Designing a nanobody against the chaperone NapD

The nanobody in this tutorial covers a surface made mostly of beta strands on NapD, a chaperone from Alphaproteobacteria. Valines, alanines and an isoleucine give this surface a partly nonpolar character, with a histidine, a tyrosine, a lysine and several acidic residues among their neighbours.

Target sequence: MNSSVHIASLVVQCRPEKLGQVQTAIAAEPGTEIHAADPAGKLVVVVETATEGAITDLSFRLGHTDGVLSCNLVYHAVDDGEAAPFQGSSA

Starting nanobody, 118 residues: QVKLEESGGGLVQAGGSLRLSCAASGSPISINVMGWFRQAPGKEREFVADIIGKRGYTYYADSVKGRFTIYRDNYKNTVYLQMNSLKPEDTAVYYCNAMDLLYEREYWGQGTQVTVSS

This is the structural model for those sequences.
Amino acid sequence: MNSSVHIASLVVQCRPEKLGQVQTAIAAEPGTEIHAADPAGKLVVVVETATEGAITDLSFRLGHTDGVLSCNLVYHAVDDGEAAPFQGSSA
Amino acid sequence: QVKLEESGGGLVQAGGSLRLSCAASGSPISINVMGWFRQAPGKEREFVADIIGKRGYTYYADSVKGRFTIYRDNYKNTVYLQMNSLKPEDTAVYYCNAMDLLYEREYWGQGTQVTVSS
């Protein structure tokens, strides 16, 4: 066991005037990258974790960060040596 | 708008190799996930491989692990699928797929035919 890798993408919406502070808070979280952000306060965050629970915990912490209006999991892949196919949407 | 154009398909003998390319145009900077799906005649479209995020995390279907490699160029405009040790069952139309999570959009290419002969 062990060597599971969870890759998740979170969409964070925040007050635009708090964008810099929110980016700083996200950058302080282990395993995160800010993939994209726009001036209106929407961010796409990619995170690598060892467990699904760590994704949930991160979402909760970001959702309770000052200036954040919502934080939603929108993509999740698990690579544990027998990873199931994942598709966020299909045609 | 974002357009995805696949290339590199063709006819190859079993055991051979091909490299597919998917070029994204039309401001793909916020594209979070790019990948490949395939559809054989009479079958459902199935996942092949994804590349995710700026770090380029990769994820593969079990049927292609160890034989196929997804990667992209330094400017992240083009995603490649290197297909080695090809088998007749890999015969399919291969489709490029991209997801823009910032603007909530999904894109599909037209497909490129890969035919593996024995």
């Amino acid at each position: 066991m062990n060597s599971s890798v969870h890759i998740a993408s979170l969409v964070v919406q925040c007050r635009p005037e708090k964008l810099g502070q929110v980016q700083t808070a996200i950058a302080a979280e282990p395993g995160t990258e800010i993939h994209a952000a726009d001036p209106a306060g929407k961010l796409v965050v990619v995170v690598e974790t060892a467990t699904e629970g760590a994704i949930t915990d991160l979402s909760f912490r970001l959702g309770h960060t000052d200036g954040v209006l919502s934080c939603n999991l929108v993509y999740h892949a698990v690579d544990d040596g027998e990873a199931a196919p994942f598709q966020g949407s299909s045609a | 708008q974002v357009k995805l154009e696949e290339s590199g398909g063709g006819l190859v003998q079993a055991g051979g190799s091909l490299r597919l390319s998917c070029a994204a145009s039309g401001s793909p900077i916020s594209i979070n996930v790019m990948g490949w799906f395939r559809q054989a005649p009479g079958k459902e479209r199935e996942f092949v491989a994804d590349i995710i995020g700026k770090r380029g995390y990769t994820y593969y279907a079990d049927s292609v692990k160890g034989r196929f490699t997804i990667y992209r160029d330094n400017y992240k405009n083009t995603v490649y699928l290197q297909m080695n040790s090809l088998k007749p069952e890999d015969t399919a139309v291969y489709y490029c797929n991209a997801m823009d999570l910032l603007y909530e959009r999904e894109y599909w290419g037209q497909g490129t035919q890969v035919t593996v002969s024995s």

Residues are numbered sequentially along each chain, without an antibody numbering scheme. At the start, the binder's CDR1 loop meets target Ser9, His35 and Val44. CDR2 spreads from target Glu33 across Ile7 and Val46 to Tyr75 and Val78, while CDR3 lies over target Lys42, Val44, Val74 and Tyr75.

All structures and binding effects here come from computation, with nothing measured. Each step edits the best design so far, called the reference, and is judged against it.

Step 1. Does Y57P, in CDR2, leave binding intact? Prediction: No, it impairs binding. Binder Tyr57 rests against target Ile7, Val46 and Glu48 and hydrogen-bonds to that glutamate. Proline has neither the reach nor the hydroxyl for this, and it restricts the backbone. Any of these differences could matter, but the variant cannot be placed reliably on the target, so its contacts are unknown. The starting design remains the reference.

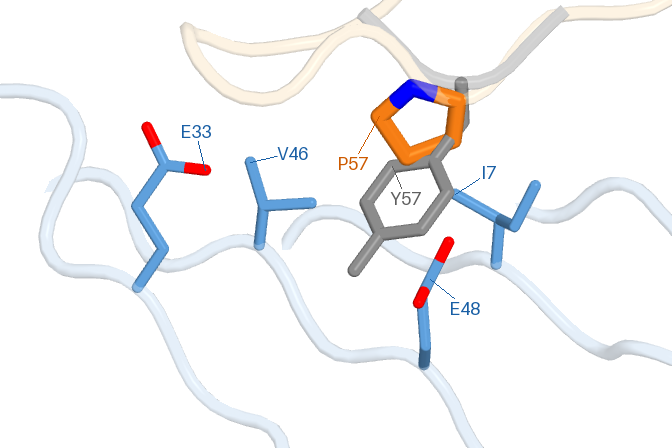
Y57P beside target Ile7, Val46 and Glu48, with the old side chain gray, the new one orange and target residues blue. Here and below, any dashes link polar atoms that lie close in one sampled model; the discussion ignores those that don't recur across predictions.

Step 2. Does L102Y, in CDR3, favour binding or disfavour it? Prediction: Disfavours it. Binder Leu102 nestles among target Ala36, Ala37, Lys42, Leu43 and Val44, with a backbone hydrogen bond to Lys42. A longer, rigid ring with a polar tip may fit this spot less well, although the tyrosine variant yields no dependable pose to confirm it. Leu102 stays.

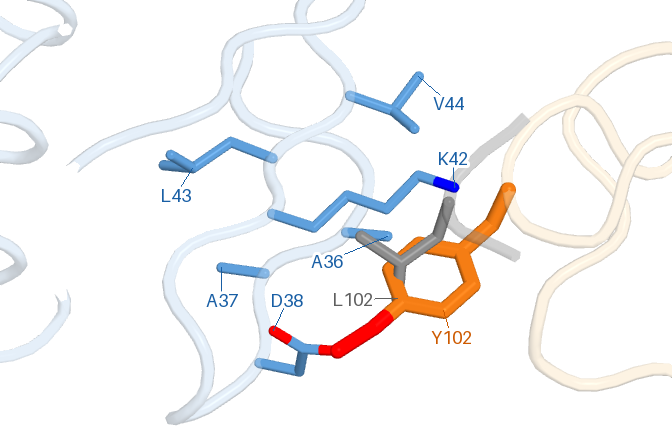
L102Y among target Ala36, Ala37, Lys42 and Val44.

Step 3. Is binding gained or reduced with M99Y, in CDR3? Prediction: Reduced. Binder Met99 lies against target Tyr75. Aromatic rings can pair well, but tyrosine cannot bend around its neighbours as methionine does and may be awkward to accommodate here. That is only an inference, since the variant's position on the target is uncertain. The edit is dropped.

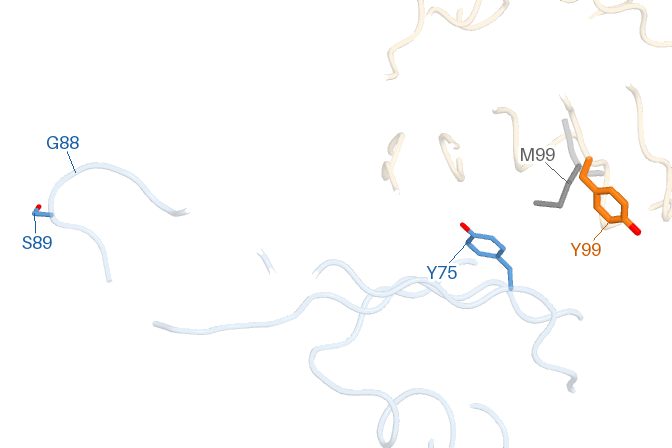
M99Y with target Tyr75, Gly88 and Ser89.

Step 4. Does L101F, in CDR3, improve binding to the target? Prediction: Yes, greatly. Binder Leu101 touches target Val44 and Val74. Phe101 keeps those contacts and extends to Ser9 and Tyr75, suggesting that its broad ring covers this largely nonpolar patch more completely. Elsewhere, binder Lys54 gives up packing against target Glu33 and gains a hydrogen bond to the His35 backbone, while binder Lys65 forms a salt bridge with target Asp79. This variant becomes the reference.

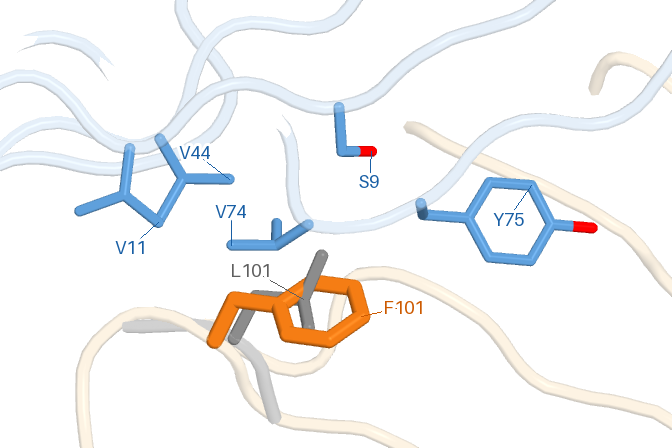
L101F with target Ser9, Val44, Val74 and Tyr75.

Step 5. Can you tell whether M99R, in CDR3, improves or worsens binding? Prediction: Improves it. Binder Met99 leans on target Tyr75, whereas Arg99 finds no lasting partner on the target, so the contacts do not explain the gain. Arginine does share methionine's flexibility, which may be why it is tolerated where tyrosine fares poorly. The reference now carries M99R+L101F.

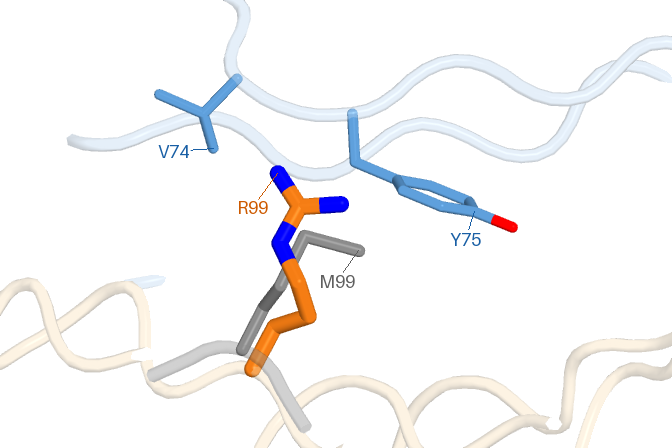
M99R with target Val74 and Tyr75.

Step 6. Would N32L+Y103R+R105E likely compromise the binder's hold on the target? Prediction: Yes, it would likely weaken. In CDR1, Asn32 hydrogen-bonds to target Ser9 and sits against His35, while Leu32 only grazes His35. In CDR3, Arg103 loses the faint contact of Tyr103 with target Asp38, and position 105 has no steady partner before or after. Backbone hydrogen bonding to target His35 also moves from binder Ile29 and Ile31 to Ser30. The disturbance centres on CDR1, but this step alone cannot assign blame. None of the edits is kept.

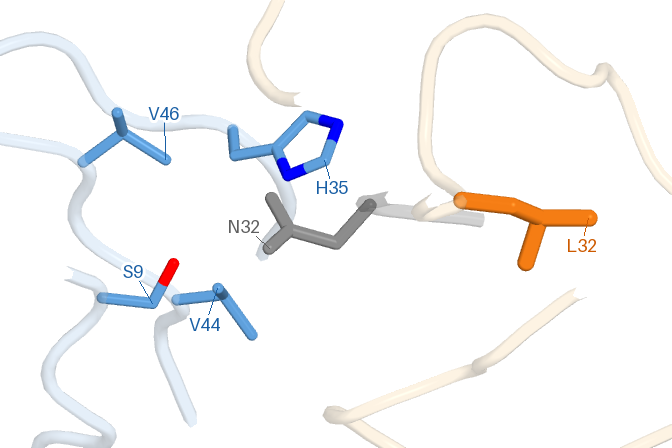
N32L, from the combined edit, with target Ser9, His35 and Val44.

Step 7. Does N32L on its own leave binding intact? Prediction: No, it impairs binding severely. Again Leu32 loses the bond to target Ser9 and scarcely reaches His35. Binder Ile29 and Ile31 lose their backbone bonds to His35, and binder Val33 comes away from target Tyr75. New contacts, including binder Ser30 with target His35 and binder Tyr57 with target Glu48, apparently do not compensate. Leucine seems to unsettle the way CDR1 sits, and the reference keeps Asn32.

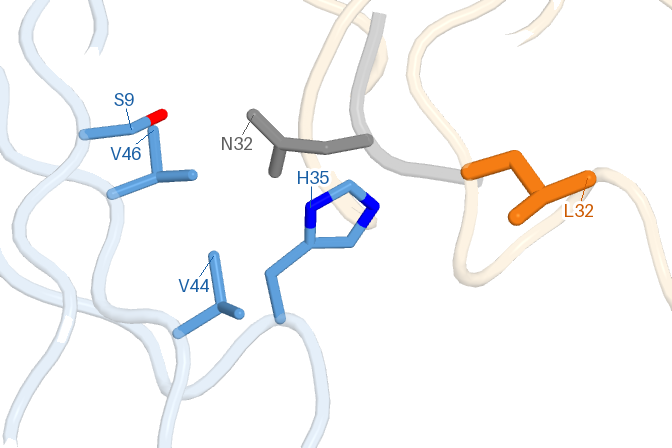
N32L alone, with target Ser9, His35, Val44 and Val46.

Step 8. Does Y103R on its own favour binding or disfavour it? Prediction: Neither, it seems. Binder Tyr103 only brushes target Asp38. An arginine might be expected to pair with that acid, but Arg103 settles into no stable contact. This CDR3 position appears to contribute little, and the reference is unchanged.

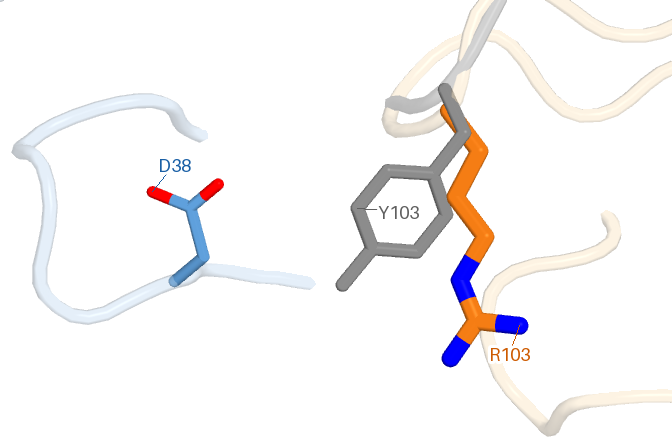
Y103R with target Asp38.

Step 9. Is binding gained or reduced with I29S+Y59F+L102R? Prediction: Sharply reduced. In the reference, Ile29 of CDR1 makes a backbone hydrogen bond to target His35. Tyr59 of CDR2 lies on target Ala77 and Val78 and bonds to the Val78 backbone, which phenylalanine's side chain cannot do. In CDR3, L102R puts a positive charge where leucine meets target Lys42 and Val44. That is a plausible mismatch, but no trustworthy pose emerges and the effects cannot be separated. All three edits are discarded.

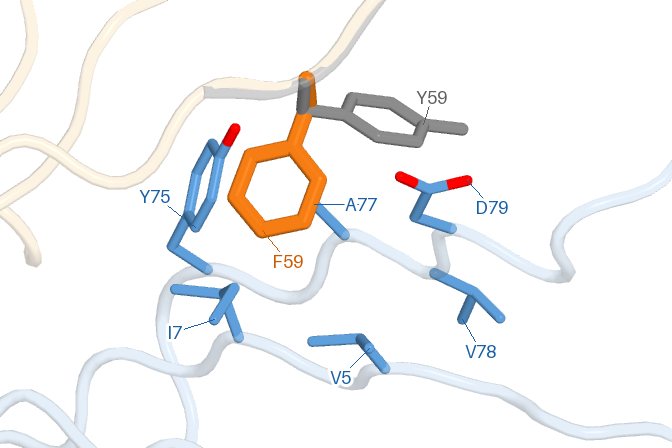
Y59F with target Ala77, Val78 and Asp79, the variant laid onto the earlier design's pose.

Step 10. Does F101L improve binding to the target? Prediction: No, it makes binding much worse. Back in CDR3, leucine still touches target Val44 and Val74 but lacks the contact Phe101 makes with Tyr75. This mirrors step 4, now with Arg99 present, and supports the idea that the ring's extra coverage matters. Phe101 stays.

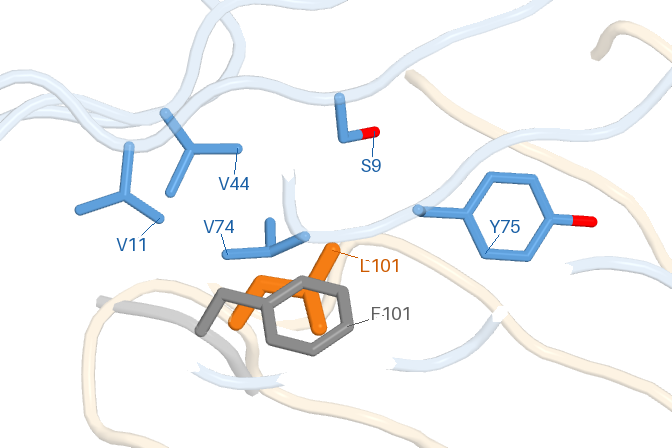
F101L with target Val44, Val74 and Tyr75.

Step 11. Can you tell whether I29V+Y57N+L102W improves or worsens binding? Prediction: Worsens it greatly. Binder Val29 preserves the backbone bond to target His35. Binder Asn57 touches target Ile7 and hydrogen-bonds to Glu48, but lacks tyrosine's packing against Val46 and Glu48. Binder Trp102 retains leucine's contacts and adds target Asp38, while the salt bridge from binder Glu104 to target Lys42 disappears, as does the packing of binder Asp50 against target Tyr75. Thinner coverage at 57 or excess bulk at 102 could be responsible. The reference stands.

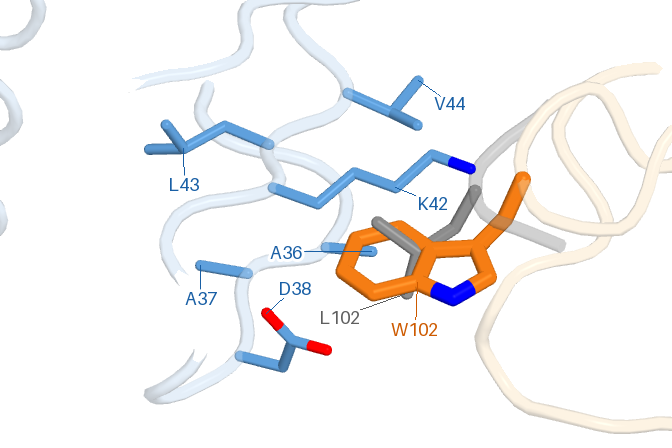
L102W among target Ala36, Ala37, Asp38, Lys42 and Val44.

Step 12. Would N32T+Y59V+Y103N likely compromise the binder's hold? Prediction: Unlikely; the hold would probably tighten. Binder Thr32 gives up the bond to target Ser9 but lies against His35 and Val44. Binder Val59 keeps target Ala77 and releases Val78, and Asn103 loses tyrosine's light touch on target Asp38. Binder Leu102 gains target Ala36, while binder Ile29 loses its backbone bond to His35. The Ser9 bond is evidently dispensable here, so leucine's trouble at 32 may be one of shape. No single edit can be credited, and all three enter the reference.

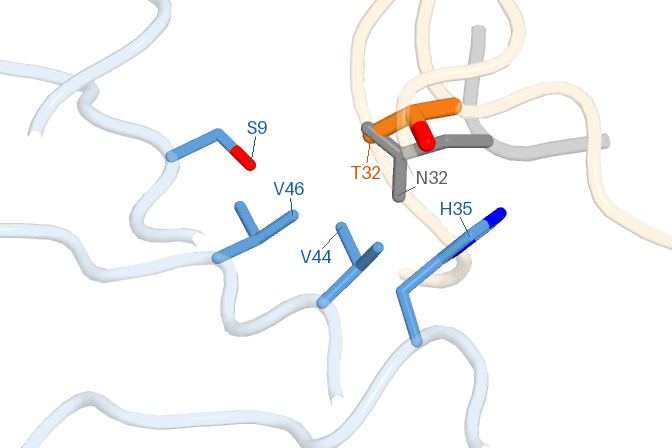
N32T with target Ser9, His35 and Val44.

Step 13. Does V33I, in CDR1, leave binding intact? Prediction: Yes, essentially untouched. Both of these branched, nonpolar side chains rest on target Tyr75. The extra carbon brings no new partner, and binder Thr32 loses contact with target Val44 at little apparent net cost. The reference retains Val33.

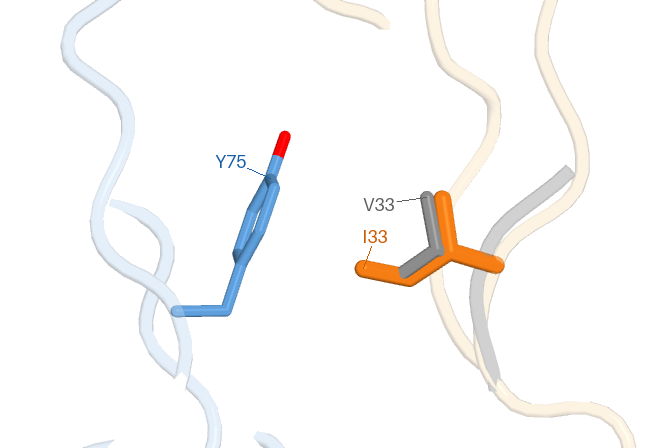
V33I with target Tyr75.

Step 14. Does Y57R, in CDR2, favour binding or disfavour it? Prediction: Neither, apparently. Binder Arg57 keeps tyrosine's contacts with target Ile7 and Glu48, exchanges Val46 for Val5, and forms salt bridges with Glu48 and Asp79. Its long side chain seems to stand in for the ring as proline could not. The salt bridges may add little because charged groups must shed water to pair up. Tyr57 stays.

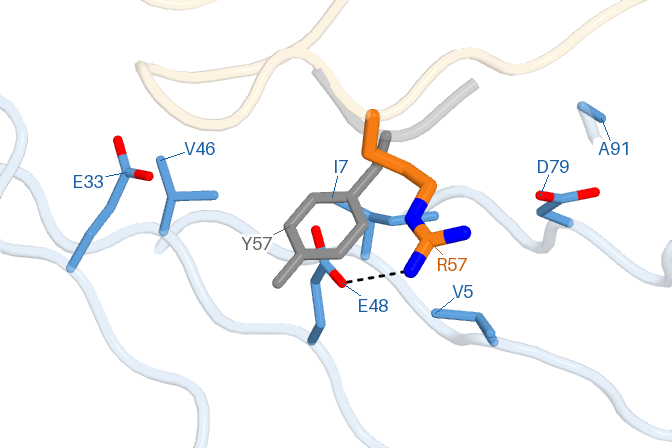
Y57R with target Val5, Ile7, Val46, Glu48 and Asp79.

Step 15. Is binding gained or reduced with G53V, in CDR2? Prediction: Greatly reduced. Binder Gly53 only skims target Glu33, His35 and Val46, which might suggest room to fill. Yet Val53 makes no lasting contact, and the binder shifts. Its Lys54 and Arg55 lose their backbone hydrogen bonds to target Glu33, and its Thr32 leaves target Val44. Glycine probably allows a loop shape or a close approach that valine prevents, and it is retained.

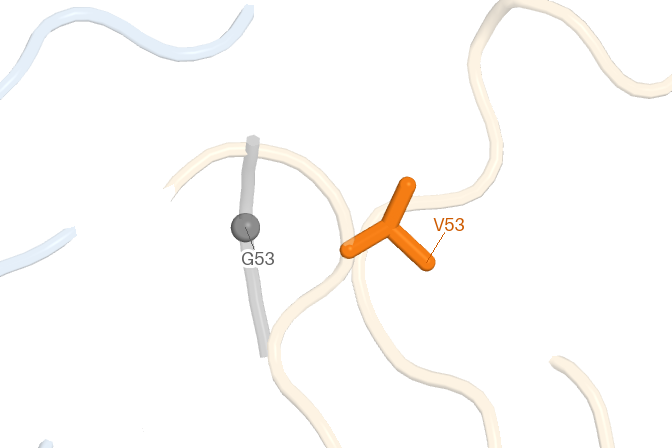
G53V, with the old binder laid onto the new pose and no target residue near enough to draw.

Step 16. Does D50K+I52L+V59L, all in CDR2, improve binding to the target? Prediction: No, it makes binding far worse. Binder Lys50 hydrogen-bonds to target Tyr75 as aspartate does, despite the reversed charge. Binder Leu52 keeps target Ile7 and Tyr75 but loses Val46, and binder Leu59 meets target Asp79 in place of Ala77. The binder moves, its Tyr57 trading target Val46 and Glu48 for Val5 and Asp79. Weaker packing around Val46 may explain the loss, though no edit is isolated. The reference is unchanged.

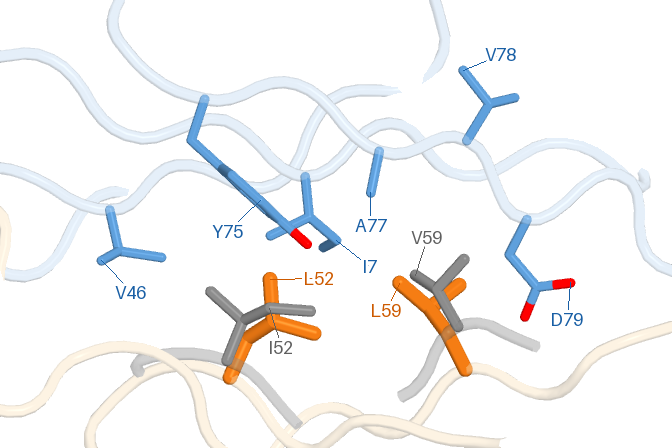
I52L+V59L with target Ile7, Val46, Tyr75, Ala77 and Asp79.

Step 17. Can you tell whether L102S, in CDR3, improves or worsens binding? Prediction: Worsens it. Binder Ser102 maintains the backbone hydrogen bond to target Lys42 but loses leucine's packing against Ala36, Ala37, Lys42 and Val44. Binder Thr32 also parts from target Val44. Binder Asp62 no longer sits near the like-charged target Asp80, but any relief seems insufficient. Taken with step 2, this suggests that position 102 suits a medium-sized nonpolar side chain. Leu102 stays.

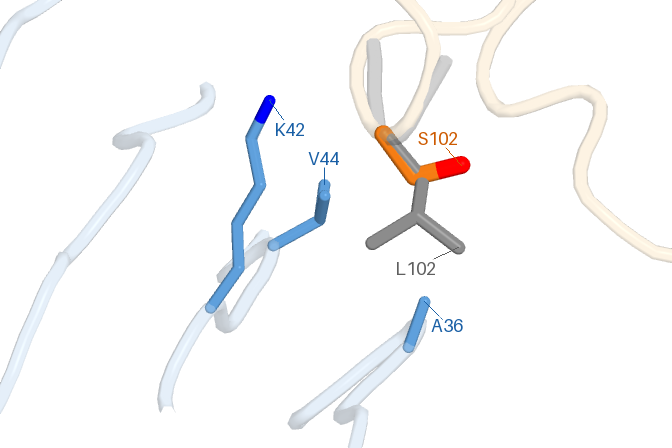
L102S with target Ala36, Lys42 and Val44, the old binder laid onto the new pose.

The best design overall is the reference from step 12, carrying N32T+Y59V+M99R+L101F+Y103N. It is predicted to bind far better than the starting nanobody, and its interface is modelled with confidence.

Final sequence: QVKLEESGGGLVQAGGSLRLSCAASGSPISITVMGWFRQAPGKEREFVADIIGKRGYTVYADSVKGRFTIYRDNYKNTVYLQMNSLKPEDTAVYYCNARDFLNEREYWGQGTQVTVSS

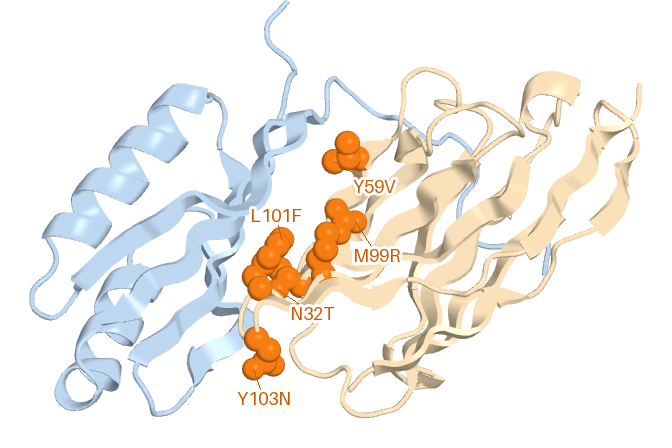
The whole final complex, with the target pale blue, the binder pale orange and the side chains that differ from the start as orange spheres.

What does NapD want from a binder? The predictions most clearly favour well-fitted nonpolar side chains in CDR3: phenylalanine at 101 over target Val44, Val74 and Tyr75, and leucine at 102 beside target Ala36, Ala37 and Lys42. Binder Glu104 pairs with that lysine. At 99 they prefer arginine to methionine or tyrosine, for reasons the contacts leave open, while 103 appears tolerant.

In CDR1, the favoured designs have a compact polar residue at 32, threonine or asparagine, against target His35, and valine or isoleucine at 33 against target Tyr75. In CDR2, they keep Gly53 and the neighbouring backbone bonds to target Glu33, with tyrosine or arginine at 57 reaching target Ile7 and Glu48. They also retain Asp50 and Ile52 against target Tyr75, although neither is tested alone.

The predictions argue against leucine at 32 or 101, valine at 53, proline at 57, and tyrosine or serine at 102. Arginine and tryptophan at 102 are suspect too, on the weaker evidence of combined edits. Across this surface, they favour side chains that cover the nonpolar patches while leaving the binder's loops seated against the target's strands.